A minibinder against the 70 kDa antigen of Phocoenobacter uteri

The surface that the binder covered on the 70 kDa antigen of Phocoenobacter uteri was built from strands and their connecting loops. The strands presented several nonpolar side chains, including a phenylalanine, while the loops carried an aspartate and a glutamate.

The target sequence, possibly a single domain of the antigen, was: MLGEIIEVCNYGYHVELSTDVVGLVHKSEITYFDRKPKTENYYKKGDKINVKLLKFNEQRVDLSIKQVEPNPYDIFIEQNQVGDVLNGVISNCVKFGYFVELVKGVEGLAHIKSNMNTQFNQGDRVSVEILSINNKKIALKVLK

The starting design, a helical minibinder of 64 residues, was: QMSKPARMMYRLALLLLKNGIFKDEREAARFLKRKSETDPSMAKAYRKFKKVLAEEEQQNGSHQ

Predicted structure:
């Protein structure tokens, strides 16, 4: 449904859907592609946007911008399974391993193993195998 | 006349019907009836919705 942003706050947007009907888009509902979005970087007061109704009661209407489109995780798991070998890109390096972007908006974690002699940097292309898919967490093994 | 929360619920019910989230006016009426049973301040929203539906049925009967 269509709405108009009437207020930009650090926690989200107030969106007018109709006369007397104002809902909230929380900042976590802006996009699948930014984990910590800043509201001022995406939309401004007066912008007309498409939103999905999440829930409502007498006091509040909760809305989403991102959920107008399918979750990229859900698309990925329909097209892929445990044991699949994919190319990915290192998106972040942490003490216990590497986050690997498999497709835009979907990443998995490759834990550091004793047989992993190569250090990787953010942006490096790697080949990975899907080890498990649970609760929107994808475990990976770096192959080469 | 109506309180701000009651106006919101009335207009929300119309919006959800218009966008196909409520399948028909019966589902919208049932939503408002439930709210009026648990919160008397919502009674005017339910009554207004029923009145508007009765008026629309009267007009639609005139058109074919």
């Amino acid at each position: 449904m269509l709405g108009e942003i009437i207020e930009v706050c650090n926690y989200g947007y107030h969106v007018e859907l109709s006369t007397d009907v104002v809902g909230l888009v929380h900042k976590s509902e802006i996009t699948y592609f930014d984990r910590k979005p800043k509201t001022e970087n995406y939309y401004k007061k007066g912008d007309k946007i498409n939103v999905k109704l999440l829930k409502f009661n007498e006091q509040r209407v909760d809305l989403s911008i991102k959920q107008v489109e399918p979750n990229p995780y859900d698309i990925f798991i329909e097209q892929n399974q445990v044991g699949d070998v994919l190319n990915g890109v290192i998106s972040n390096c942490v003490k216990f391993g590497y986050f690997v972007e498999l497709v835009k908006g979907v990443e998995g974690l490759a834990h550091i193993k004793s047989n992993m002699n190569t250090q990787f940097n953010q942006g490096d292309r790697v080949s990975v195998e899907i080890l498990s898919i649970n609760n929107k967490k994808i475990a990976l093994k770096v192959l080469k | 006349q109506m309180s701000k929360p009651a106006r919101m619920m009335y207009r929300l019910a119309l919006l959800l019907l218009k966008n196909g989230i409520f399948k028909d006016e019966r589902e919208a009426a049932r939503f408002l009836k439930r709210k009026s049973e648990t919160d008397p301040s919502m009674a005017k929203a339910y009554r207004k919705f029923k009145k508007v539906l009765a008026e629309e049925e009267q007009q639609n009967g005139s058109h074919q």

At the outset, L12, L15 and L16 of the binder's first helix and F31 of its second lay against the nonpolar residues. Binder R7 and R11 formed salt bridges with target D20, and binder K35 formed one with target E58. Each round mutated the parent sequence, meaning the best design up to that point. All structures and effects described here are a structural model's predictions, plausible but untested by experiment.

Round 1 introduced L12F/I21M, which was expected to reduce affinity. In the parent sequence, L12 rested on target V21 and F56, and loop residue I21 grazed target M1 and L53. The variant could not be placed reliably on the target, perhaps because an aromatic ring was too bulky for the leucine's site.

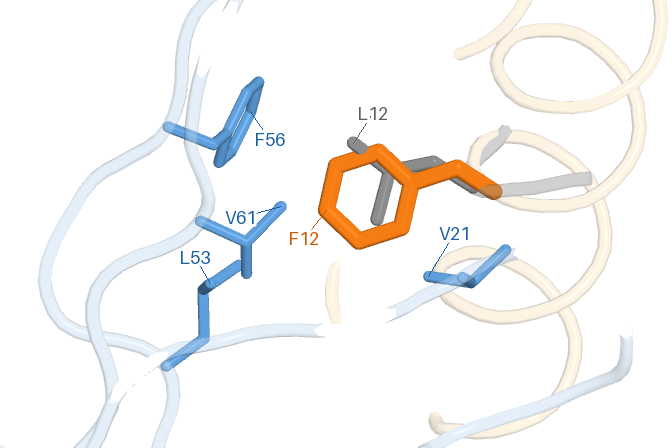
Binder mutation L12F, with the old side chain in gray, the new in orange, and target V21, L53, F56 and V61 in blue. Dashes in these pictures mark polar contacts in a single prediction; only those that persist from model to model count as bonds in the text.

In round 2, I21L/K35I left predicted affinity about the same and was not kept. Binder L21 still brushed target M1, but I35 gave up the salt bridge to target E58, suggesting that this charge pair contributed little.

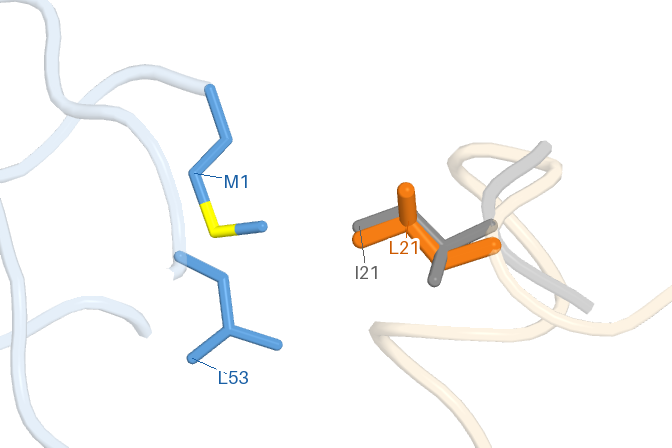
Binder mutation I21L beside target M1 and L53.

R7K/L12I/L15W, in round 3, was expected to reduce affinity. The original residues had met target D20, V21 and F56, and M1 and L17, respectively, and no dependable binding mode emerged without them. Lysine preserved the charge, so the reshaped nonpolar side chains were plausible causes, though neither was tested alone.

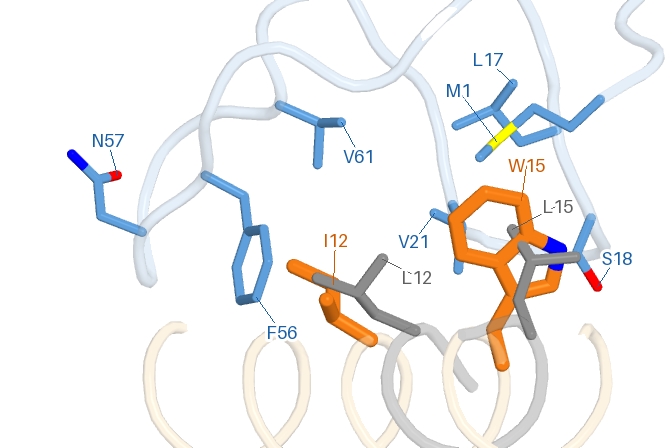
Binder mutations L15W and L12I with target M1, L17, S18, V21, F56, N57 and V61.

Lower affinity was also predicted for R11Y/L15N/M42R in round 4. The mutations removed the charge that binder R11 offered target D20, put a polar amide where L15 had covered target M1 and L17, and replaced a third-helix methionine next to target E58. The resulting complex was too uncertain to separate these effects.

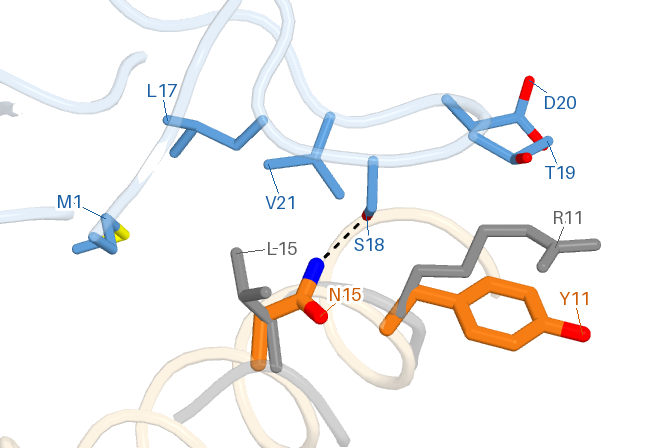
Binder mutations L15N and R11Y with target M1, L17, S18, T19, D20 and V21.

Round 5 made the single mutation A28V, which was expected to enhance affinity and entered the parent sequence. Neither side chain at this second-helix position steadily touched the target, but binder M9 gained contact with target F56. The larger valine may have acted indirectly by adjusting how the helices packed.

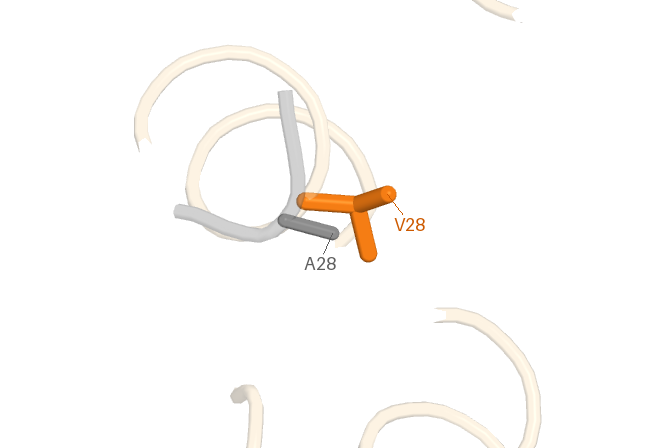
Binder mutation A28V, with no target residue near enough to draw.

P5Y/R7I/L12I followed in round 6 and was expected to reduce affinity sharply. Binder P5 had lain against target E58, R7 had paired with target D20, and L12 had sat on target V21 and F56. The variant's placement was unresolved; losing a charge and introducing two β-branched residues into the helix could both have mattered.

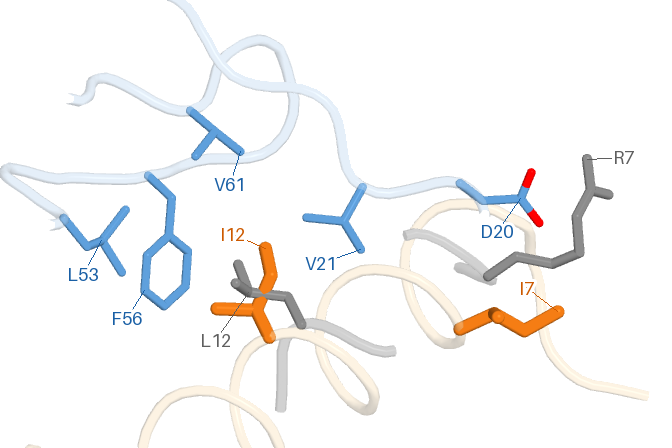
Binder mutations L12I and R7I with target D20, V21, L53, F56 and V61.

Round 7 brought L15V/K23P, which was expected to enhance affinity greatly and was carried forward. The shorter V15 kept target L17 but released target M1, against which binder L16 and I21 now settled. Binder M8 shifted from target V21 and E58 to Q59. Position 23 made no steady target contact before or after, although proline may have stiffened the start of the second helix. Either mutation could have supplied the gain.

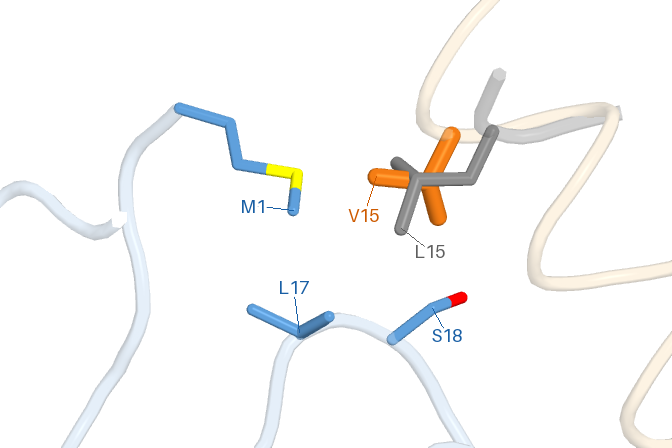
Binder mutation L15V beside target M1, L17 and S18.

For M9L/L16A/F31L, in round 8, the predicted loss of affinity was large. Binder residue 9 moved from target F56 to E58, A16 no longer reached target M1, and L31 still met target F56 but without an aromatic ring. Together they probably left the nonpolar surface less well covered.

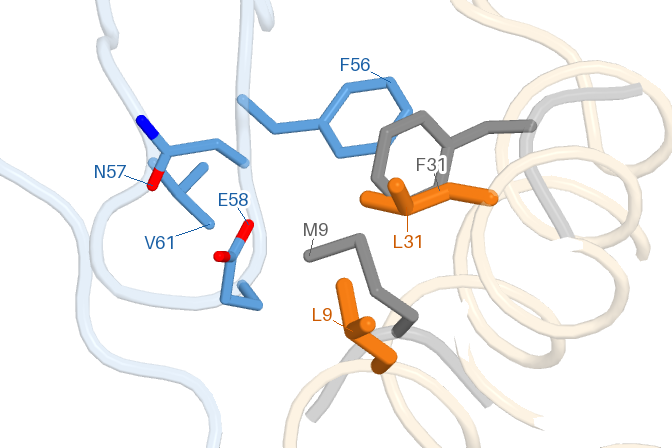
Binder mutations F31L and M9L with target F56, N57, E58 and V61.

Round 9 tested M9Q/L12F, which was expected to reduce affinity severely. Both original residues had touched target F56, and L12 also reached target V21 and V61. No trustworthy arrangement was found, and a polar amide together with a bulky ring may have suited this patch poorly.

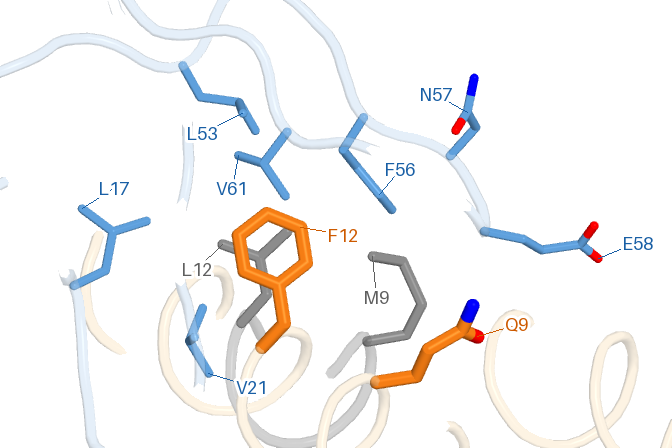
Binder mutations L12F and M9Q with target L17, V21, L53, F56, N57, E58 and V61.

In round 10, R11G/D24R/R30A was expected to enhance affinity, and the variant became the parent sequence. Glycine surrendered the salt bridge to target D20 and a hydrogen bond to the backbone of target T19, and only skimmed S18 and V21. However, where binder D24 had simply leaned on target L53, R24 also hydrogen-bonded to the backbone of L53 and L54. Binder M8 gained target E58 and R60, while position 30 remained off the interface. Arginine's long reach and hydrogen-bond donors offered a likely explanation, but no variant isolated it.

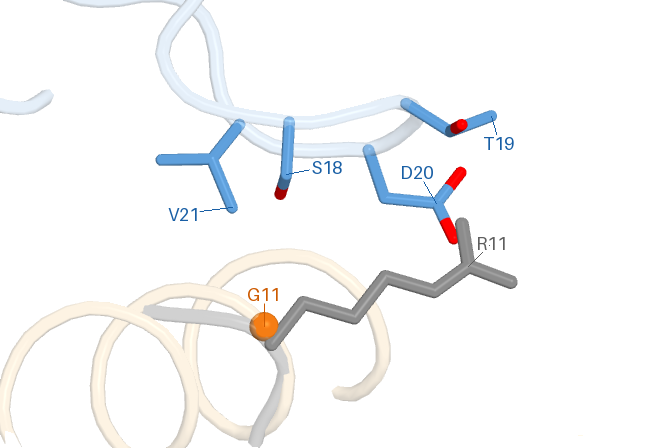
Binder mutation R11G beside target S18, T19, D20 and V21.

G11K/L12N, in round 11, brought a steep fall in predicted affinity. Binder G11 had hardly met the target, whereas L12 was by now surrounded by target V21, L53, F56 and V61. The new contacts could not be established, but burying a polar asparagine there would probably be costly.

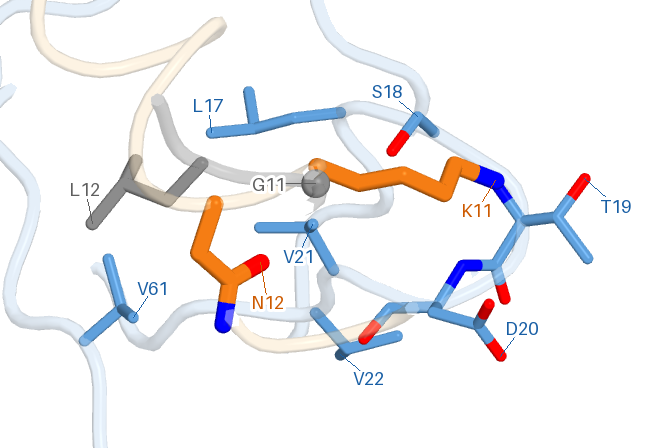
Binder mutations L12N and G11K, overlaid on the earlier pose, with target L17, S18, T19, D20, V21, V22 and V61.

Round 12 tried K35H, which was expected to leave affinity essentially unchanged and was not retained. Histidine lost the salt bridge to target E58 and made no lasting contact instead. As in round 2, the pair seemed dispensable, as exposed salt bridges often are.

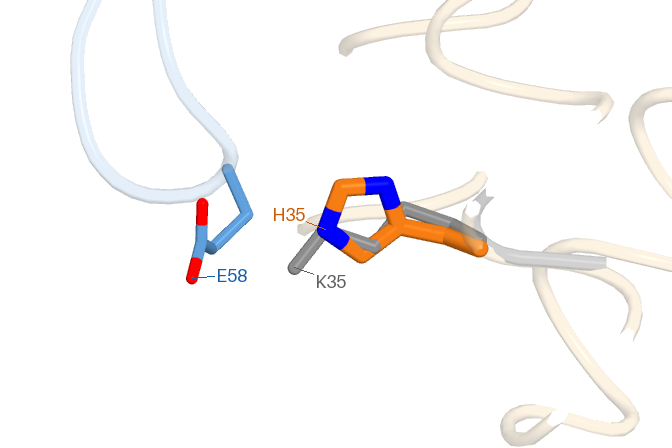
Binder mutation K35H beside target E58.

With E27K/M42K in round 13, affinity was expected to drop markedly. Binder E27 had rested against target F56, and M42 had just reached target E58. The variant had no well-defined position on the target, and these contacts did not readily explain so large a loss.

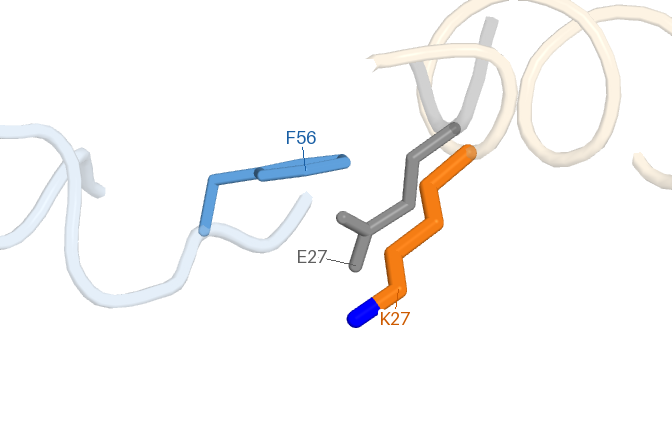
Binder mutation E27K beside target F56.

Round 14 combined M8F/G11D, which was expected to reduce affinity greatly. Binder F8 kept the methionine's contacts with target E58 through V61 and added V21. D11, however, placed a negative charge near target D20, and binder R7 lost its salt bridge to that residue. Repulsion seemed the likelier cause, although the ring could have contributed.

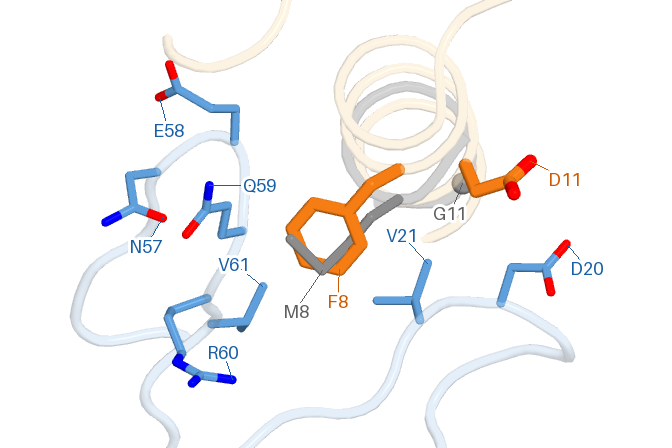
Binder mutations M8F and G11D with target D20, V21, N57, E58, Q59, R60 and V61.

E27M/V28P/F31H, in round 15, was expected to reduce affinity. All three parent residues had pressed against target F56. P28 and H31 still did, and H31 added a hydrogen bond to target E58, but M27 made only glancing contact and binder R24 lost its hold on target L53. A proline within the second helix may have distorted it.

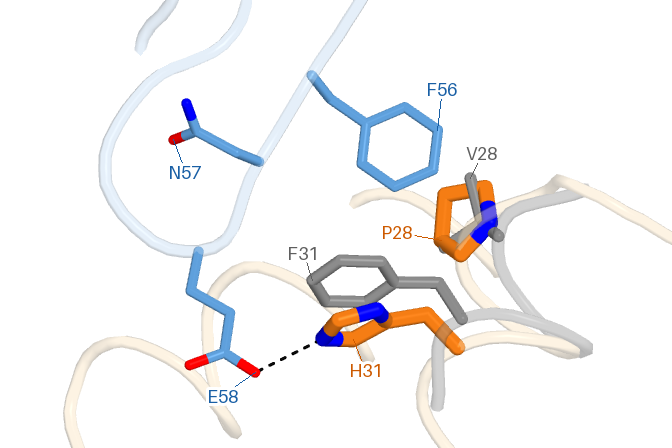
Binder mutations F31H and V28P with target F56, N57 and E58.

Round 16 introduced L12N/N19R/E27K, for which predicted affinity was far lower. The mutations altered the leucine in the nonpolar patch, an asparagine on target M1 and a glutamate on target F56, and no credible complex resulted. L12N and E27K had each appeared in an earlier large loss, so either could have been responsible.

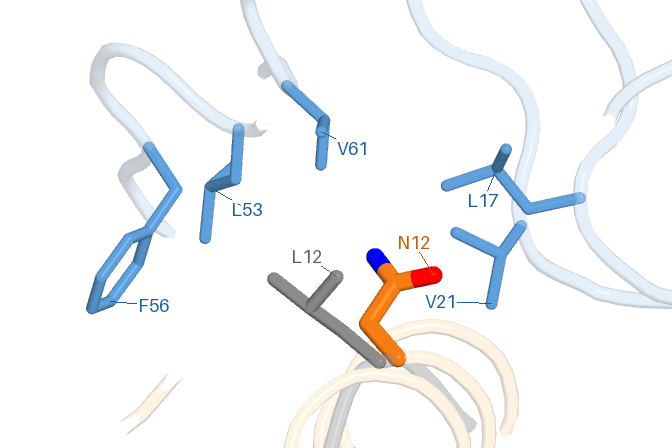
Binder mutation L12N, overlaid on the earlier pose, with target L17, V21, L53, F56 and V61.

In round 17, K50Q alone was expected to reduce affinity. Neither residue at this third-helix position held any steady target contact. Binder I21 slipped from target M1, but the contacts did not show why.

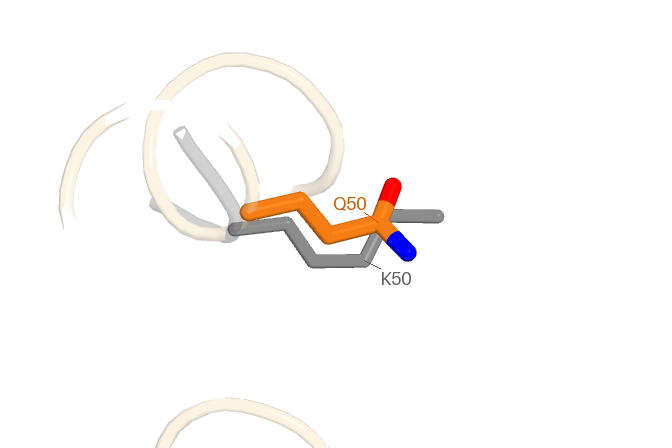
Binder mutation K50Q, with the old binder overlaid on the new pose and no target residue near enough to draw.

M8R/I21L, in round 18, made no appreciable difference to predicted affinity and was set aside. Binder R8 stayed against target Q59 and V61, lost R60, and hydrogen-bonded to the backbone of E58, while L21 loosened its contact with target M1. These gains and losses may have cancelled.

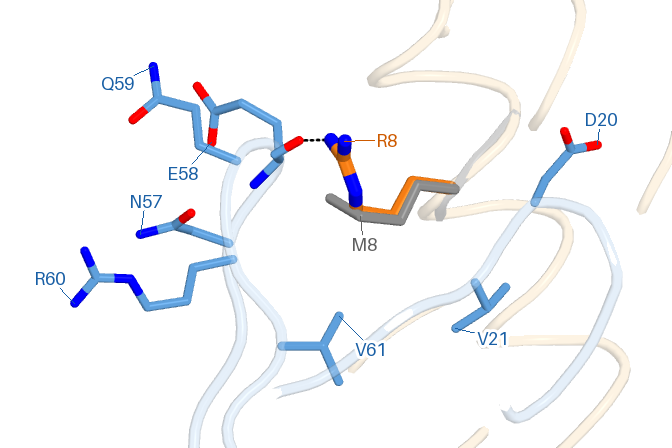
Binder mutation M8R with target D20, V21, N57, E58, Q59, R60 and V61.

The best design was therefore that of round 10, carrying R11G/L15V/K23P/D24R/A28V/R30A. Its interface was modelled with confidence, and its expected affinity was far above that of the starting design.

Its sequence was: QMSKPARMMYGLALVLLKNGIFPREREVAAFLKRKSETDPSMAKAYRKFKKVLAEEEQQNGSHQ

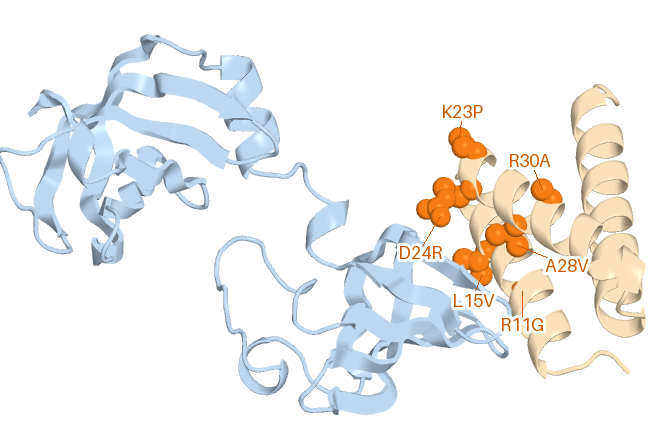
The whole final complex, with the target in pale blue, the binder in pale orange, and side chains that differ from the start as orange spheres.

Overall, the predictions favored nonpolar coverage of target F56 and its neighbors V21, L53 and V61. Binder L12 lay at the center, with M9, E27, V28 and F31 around target F56 and a long side chain at position 8 along target E58 through V61. They also favored a compact V15 on target L17, aliphatic L16 and I21 on target M1, and proline at binder position 23, although V15 and P23 were only tested together. Among polar contacts, the preferred design paired binder R7 with target D20 and binder R24 with the backbone of target L53 and L54, whereas the salt bridges from binder positions 11 and 35 could be given up. The changes to avoid, all inferred from combined mutations, were aromatic, β-branched or polar replacements of binder L12, truncation of L16, an acid at position 11, lysine at position 27 and proline at position 28.